Client: Which surface of the target, a STAS domain-containing protein from a Leptospiraceae bacterium, does this nanobody cover?

Target: MAFDPELSEEDVIQVEQVDKGIVARILESEVTMFSLPEIRSVLMEIVQKKPTFLILDFARSDYMDSSSIALIFKIQNEILGYQGRFCVTALKPSLKKVLGAVVREDEMAFFETVEEAMQSVTG

Starting nanobody: QVQLQESGGGLVQAGGSLRLSCAASGNIDSILVMGWYRQAPGKERELVASIGSIGNTNYADSVKGRFTISRDNAKNTVYLQMNSLKPEDTAVYYCAAATLTTTALSWRSERSYNYWGQGTQVTVSS

In silico complex, binder last:
Amino acid sequence: MAFDPELSEEDVIQVEQVDKGIVARILESEVTMFSLPEIRSVLMEIVQKKPTFLILDFARSDYMDSSSIALIFKIQNEILGYQGRFCVTALKPSLKKVLGAVVREDEMAFFETVEEAMQSVTG
Amino acid sequence: QVQLQESGGGLVQAGGSLRLSCAASGNIDSILVMGWYRQAPGKERELVASIGSIGNTNYADSVKGRFTISRDNAKNTVYLQMNSLKPEDTAVYYCAAATLTTTALSWRSERSYNYWGQGTQVTVSS
């Protein structure tokens, strides 16, 4: 079962373990200082298990602040440190503009969909 | 594939202390976070404390300063030291663990924990 329809308002991330990697779907429409501590806690515990890849999906997110962008960089650095693969997917145009302004194209992998990212990390 | 066994519950007078233990066995490498929940008669089960793989902890407001969660990695055991106990702490205390097989995560949400012990009774008399 790929999706749990009994999500609660307290849930911040939906996780799917795929082969040796993980797909993490951010559930919050606004990723800000208010929601970020819980998101950080979940993601850092996942990263401690050193998945071969992590795909971070923002299809439901409309907004990020600077703290959230900093978390994305921290996640990438942790994963690169153990030679894992990190991908960000489904950024809405406003978020692409913000994140793209601070990230070089060769420093972070961006895809339109989780399926495309999966093909890259498993291909 | 994770089994959890609680111990250490019992009867204690108000102001006293108890230490609960939860030993984990099976596929323990899959565990992300372990914690304690409690359920008093007629109430919903609530988080008491949790501890992650790197030692980060969370506490319910009602127990901060009185309870301490800790872990012994060599024994795969998590402890809950309960000091200054009050009658309102009376409940069945459950050990719980969250693994990557959980599909929706928040360490404060009961649904993130997919393995549970059978519970141990703590009774605090006035």

Consultant: Its CDR3 loop lies along the target strand from Val12 to Gln17, reaching an acidic loop and the neighbouring helix. CDR1 and CDR2 meet that helix around Glu45 and Lys49. Numbering is sequential along each chain, not an antibody scheme. All structures and binding effects here are computed, not measured.

Client: What do the binder edits Asp29Phe and Ala104Gly do?

Consultant: Asp29 makes a backbone hydrogen bond to target Lys49, and Ala104 rests against target Asp11. This design is predicted to bind better and becomes the reference, the basis for further edits and comparisons. Phe29 keeps the bond and also leans on Lys49, probably against its hydrocarbon stem, while Gly104 only grazes the target. Either edit could be responsible.

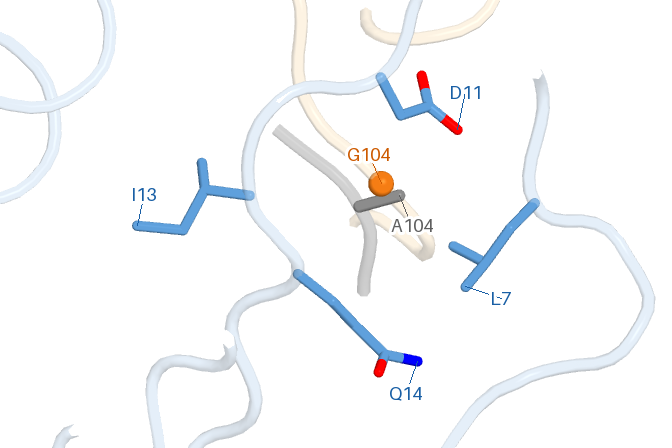
Ala104Gly, old side chain in gray and new in orange, with target Leu7, Asp11, Ile13 and Gln14 in blue. Throughout, dashed lines are the polar contacts of just the one model drawn; the text counts only contacts that most of the models share.

Client: What about Ser30Lys with Ser106Lys?

Consultant: Ser30 brushes target Lys49, and Ser106 hydrogen-bonds to target Glu38. Computed binding goes down sharply, leaving no reliable placement for the nanobody. Despite the acidic surroundings, lysine may be too long at 106.

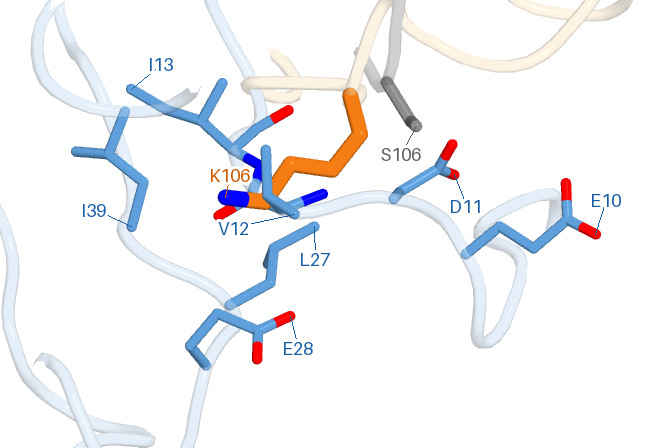
Ser106Lys, overlaid on the reference pose, near target Glu10, Asp11, Val12 and Ile13.

Client: And Leu105Ser with Ser106Thr?

Consultant: Leu105 pairs its backbone with target Val12 and Ile13 and nestles against Ile13 and Val15; Ser106 bonds to target Glu38. By the model, this design is far less likely to bind. Threonine retains a hydroxyl, so losing the hydrophobic leucine seems the likelier cause.

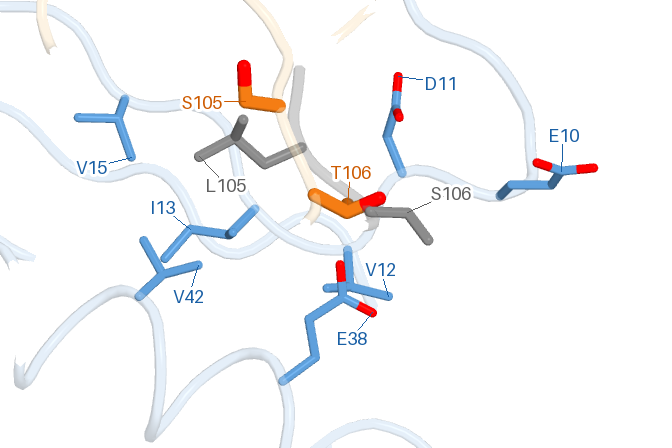
Leu105Ser and Ser106Thr with target Val12, Ile13, Val15 and Glu38.

Client: How do Leu32Phe and Arg111Tyr fare?

Consultant: Leu32 skims the target helix. Arg111 forms a salt bridge with target Asp11, bonds to the Glu6 backbone and lies against Ser8. The pair is predicted to bind much worse. Tyrosine cannot replace the positive charge facing this acidic loop, which may explain the loss.

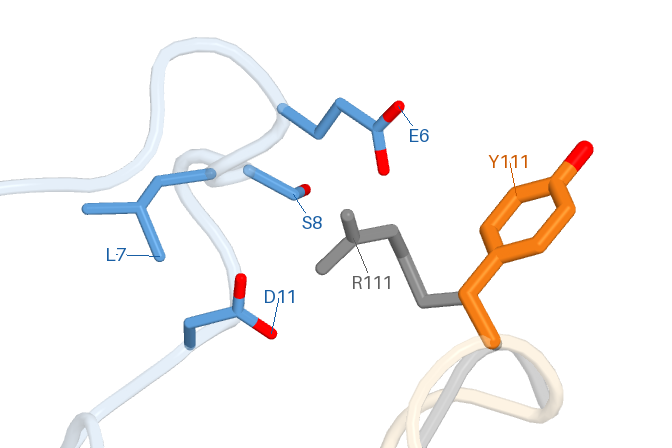
Arg111Tyr, placed on the reference pose, beside target Glu6, Ser8 and Asp11.

Client: Suppose the edits are Ser53Gly, Gly104Asn and Ser106Asp?

Consultant: Ser53 and Ser106 hydrogen-bond to target Glu45 and Glu38 respectively, while Gly104 makes little contact. Computed binding drops steeply. Plausibly, glycine forfeits a useful hydroxyl and aspartate repels Glu38, though the effects cannot be separated.

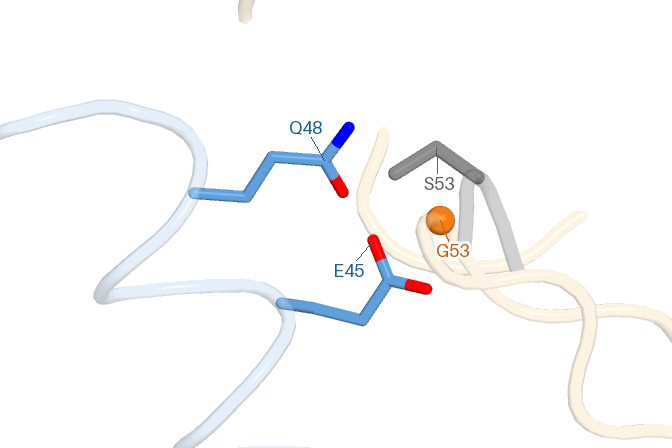
Ser53Gly, overlaid on the reference pose, with target Glu45 and Gln48.

Client: What happens with Leu32Met, Leu100Tyr and Gly104Arg?

Consultant: Leu100 sits against target Gln17 and Ile22; the other two touch the target only lightly. The model makes binding much less likely. Tyrosine or arginine may need more room than the strand's surface offers.

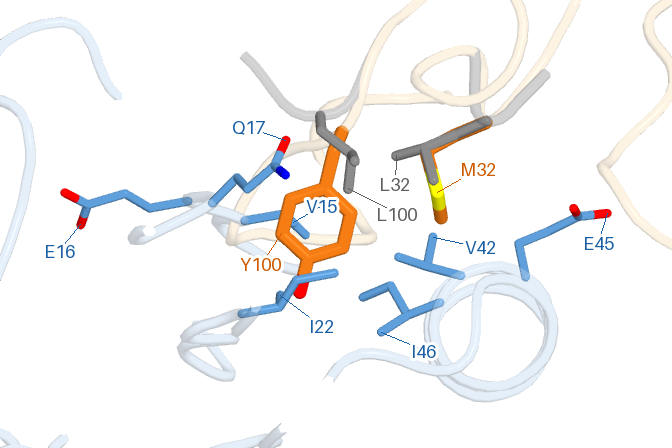
Leu100Tyr and Leu32Met, set on the reference pose, near target Gln17, Ile22, Glu45 and Ile46.

Client: And Leu105Val with Ser112Asp?

Consultant: Leu105 covers target Ile13 and Val15, and Ser112 just reaches target Asp11. Predicted binding is far worse. Valine may be too short for that hydrophobic patch, or the added negative charge may repel Asp11.

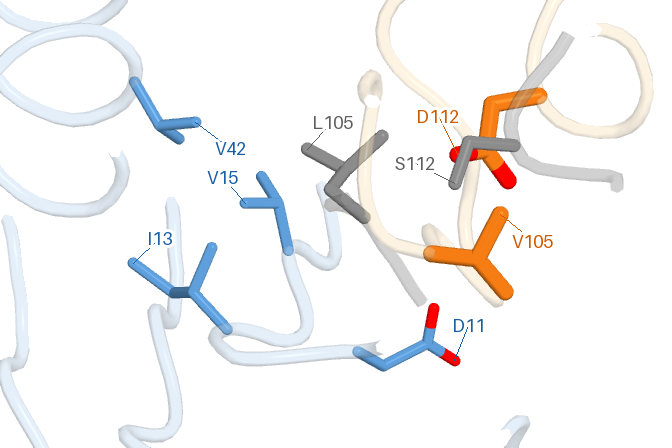
Leu105Val and Ser112Asp with target Asp11, Ile13, Val15 and Val42.

Client: What of Ser53Thr and Leu100Val?

Consultant: Ser53 bonds to target Glu45, and Leu100 contacts target Gln17 and Ile22. Although both edits are conservative, computed binding goes down a long way. Threonine's extra methyl could disturb the bond, or valine could fall short of Ile22.

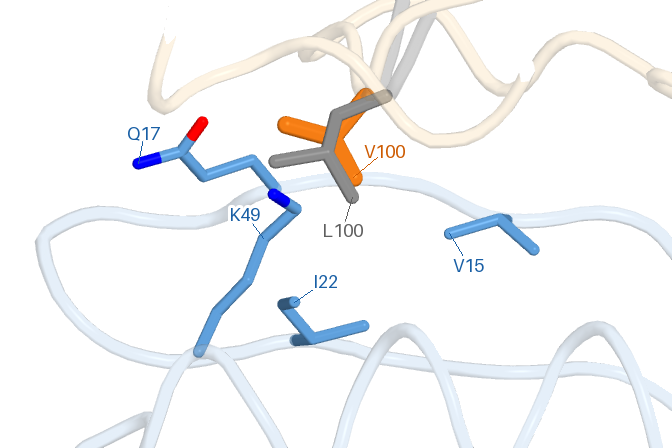
Leu100Val among target Val15, Gln17, Ile22 and Lys49.

Client: How about Gly52Asn with Ser112Arg?

Consultant: Gly52 has only glancing contact with target Glu45, as does Ser112 with target Asp11. This design is much less likely to bind, by the model. Those faint contacts do not explain why.

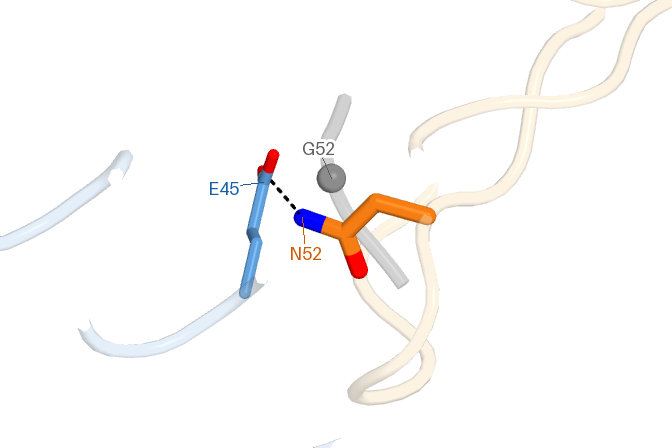
Gly52Asn beside target Glu45.

Client: What do Asn56Tyr, Thr102Ser and Trp107Leu do together?

Consultant: Asn56 hydrogen-bonds to target Ser41, and Thr102 grazes target Val15. Trp107 rests on target Val42, with a backbone bond to Glu38. Computed binding goes up, and all three edits join the reference. Tyr56 now lies against Ser41, Ser102 still grazes Val15, and Leu107 keeps the Val42 contact. Binder Ile54 gains contact with target Met44, although binder Thr103 and Ser106 lose hydrogen bonds. The nanobody may settle better against the helix, but no single edit can be credited.

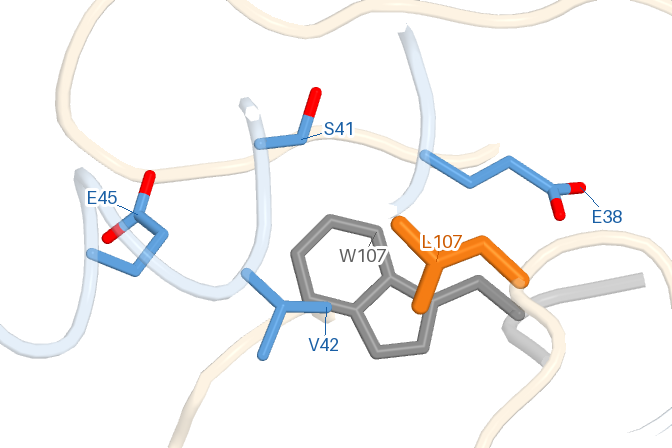
Trp107Leu with target Glu38, Ser41, Val42 and Glu45.

Client: And Ala98Ile with Leu105Ile?

Consultant: Ala98 has no lasting target contact, while Leu105 touches target Ile13, Val15 and Val42. The design is predicted to bind far better and becomes the reference. Ile105 keeps the backbone pairing and the Ile13 contact, and binder Ser106 regains its bond to target Glu38. Ile98 still has no steady contact, so the interface alone hardly explains the gain. Isoleucine might favor the strand shape while offering more bulk than valine, or Ile98 might brace CDR3 from within.

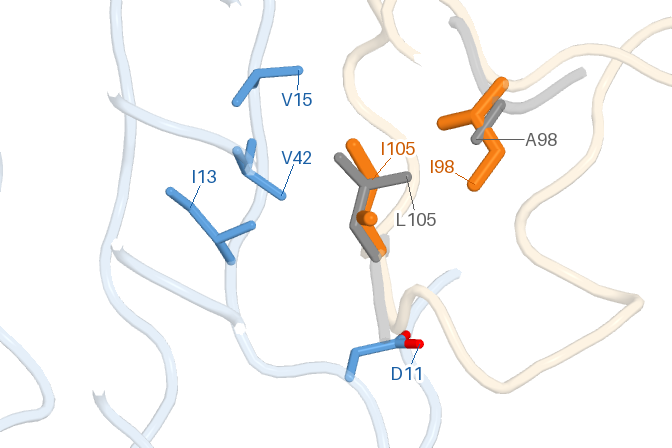
Leu105Ile and Ala98Ile with target Asp11, Ile13, Val15 and Val42.

Client: What about Gly104Ala and Leu107Trp?

Consultant: Gly104 lightly brushes the target's loop and strand, and Leu107 presses on target Glu38 and Val42. Computed binding falls heavily. Both edits restore residues that the starting interface accommodates, so their effect probably depends on context: the edited CDR3 may have less room.

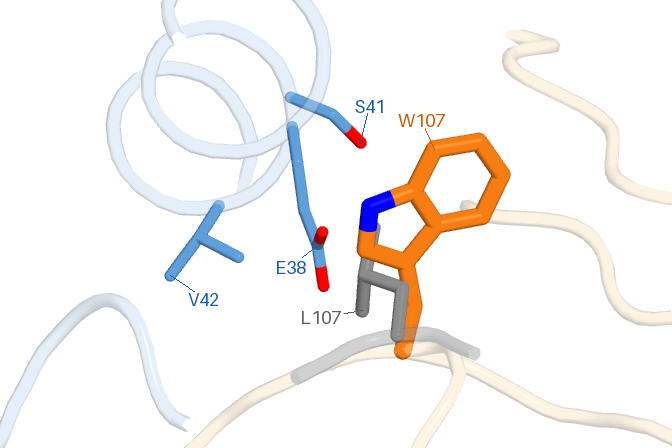
Leu107Trp near target Glu38, Ser41 and Val42.

Client: How does Leu32His with Ser109Arg compare?

Consultant: Leu32 lies against target Lys49, and Ser109 touches and hydrogen-bonds to target Glu10. By the model, binding becomes far less likely. Histidine may spoil a nonpolar contact, and arginine, despite its complementary charge, may not fit where serine does.

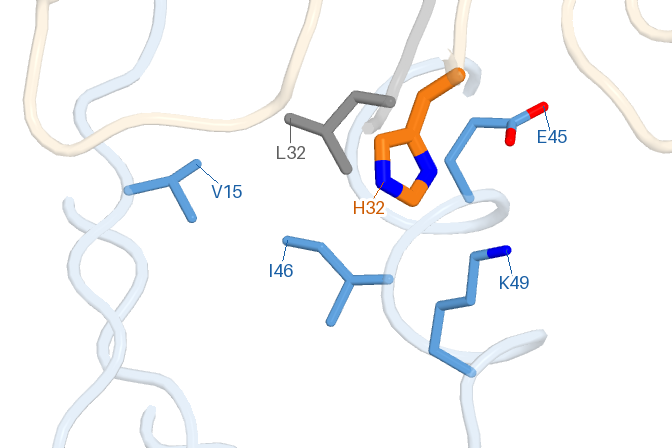
Leu32His with target Val15, Glu45, Ile46 and Lys49.

Client: And Gly52Ala, Ser53Arg and Arg108Phe?

Consultant: Gly52 skirts target Glu45, Ser53 bonds to it, and Arg108 forms a salt bridge with target Glu38. This combination is predicted to bind much worse. Phenylalanine cannot make that bridge, and the larger CDR2 residues may crowd the helix.

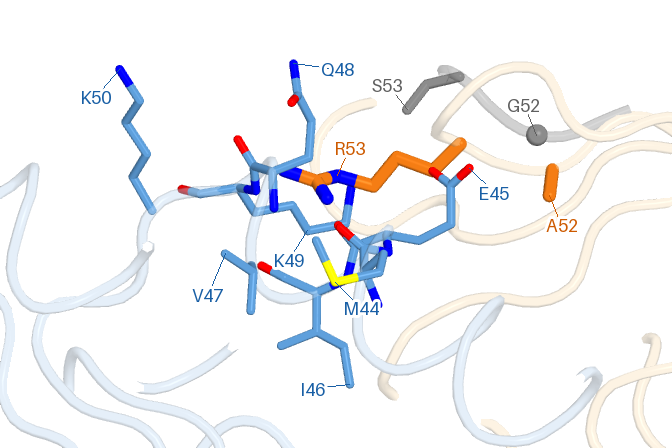
Ser53Arg and Gly52Ala, overlaid on the reference pose, along target Met44 to Lys50.

Client: What comes of Ser30Thr, Ser53Asn and Ser106Pro?

Consultant: Ser30 scarcely meets target Lys49, while Ser53 and Ser106 bond to target Glu45 and Glu38, with Ser106 also against target Glu10. There is a large drop in computed binding. Proline removes a hydroxyl and constrains the backbone, possibly distorting CDR3, though Asn53 could also contribute.

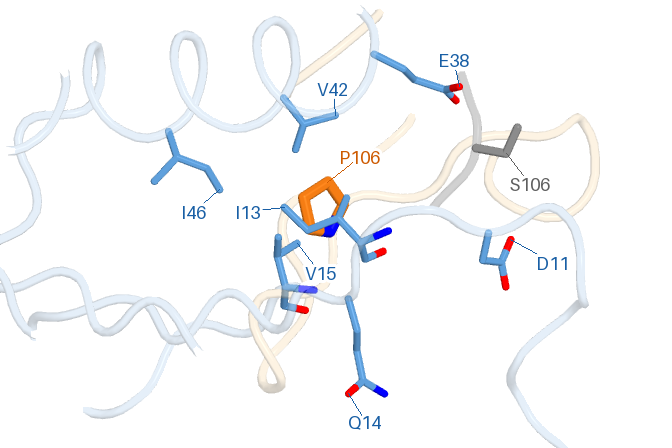
Ser106Pro, placed on the reference pose, near target Asp11, Ile13, Glu38 and Val42.

Client: And Ser53Arg, Thr101Leu and Ser106Asp?

Consultant: The serines hold target Glu45 and Glu38, and Thr101 pairs its backbone with target Val15 and Glu16. The design is predicted to bind far worse. Leucine could in principle keep backbone bonds, so bulk at 53 and charge repulsion at 106 are the more obvious suspects.

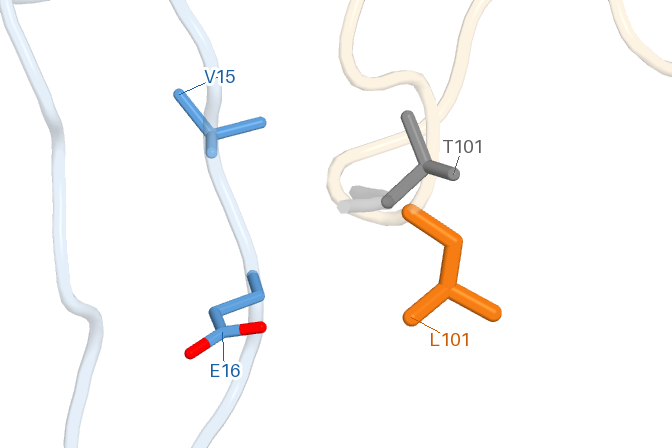
Thr101Leu, set on the reference pose, beside target Val15 and Glu16.

Client: Which design is best overall?

Consultant: The one carrying Asp29Phe, Asn56Tyr, Ala98Ile, Thr102Ser, Ala104Gly, Leu105Ile and Trp107Leu. It is predicted to bind far better than the start, with a confidently modelled interface.

Its sequence: QVQLQESGGGLVQAGGSLRLSCAASGNIFSILVMGWYRQAPGKERELVASIGSIGYTNYADSVKGRFTISRDNAKNTVYLQMNSLKPEDTAVYYCAAITLTSTGISLRSERSYNYWGQGTQVTVSS

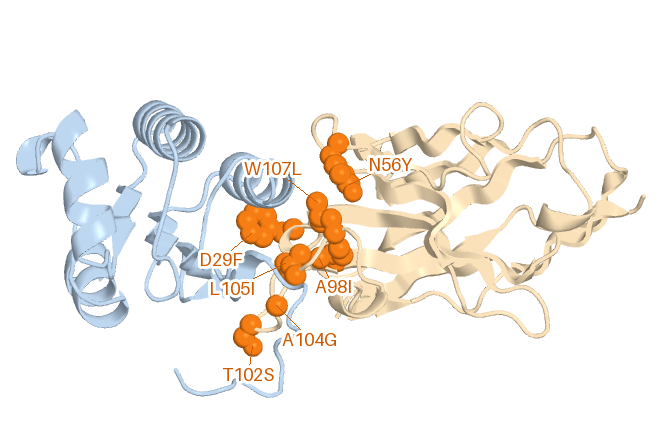
The whole final complex, target in pale blue and binder in pale orange, with side chains that differ from the start as orange spheres.

Client: So what does this target want from a binder?

Consultant: The predictions favor a CDR3 that pairs backbone to backbone with the target strand, through binder positions 101, 102 and 105. Medium-sized hydrophobic side chains accompany that pairing: Leu100 on target Val15 and Ile22, Ile105 on target Ile13, and Leu107 on target Val42. Along the helix, binder Phe29 and Leu32 cover target Lys49, and binder Ile54 covers target Met44, Glu45 and Gln48.

For the target's acidic residues, they favor small hydrogen-bond donors and well-placed arginines. Binder Ser53, Ser106 and Ser109 meet target Glu45, Glu38 and Glu10 respectively, while binder Arg108 and Arg111 bridge to target Glu38 and Asp11.

They argue against replacing those serines, even with positive residues, and against removing the arginines, shortening 105 or enlarging the glycines at 52 and 104. Because every design combines edits, these preferences at individual positions remain inferences.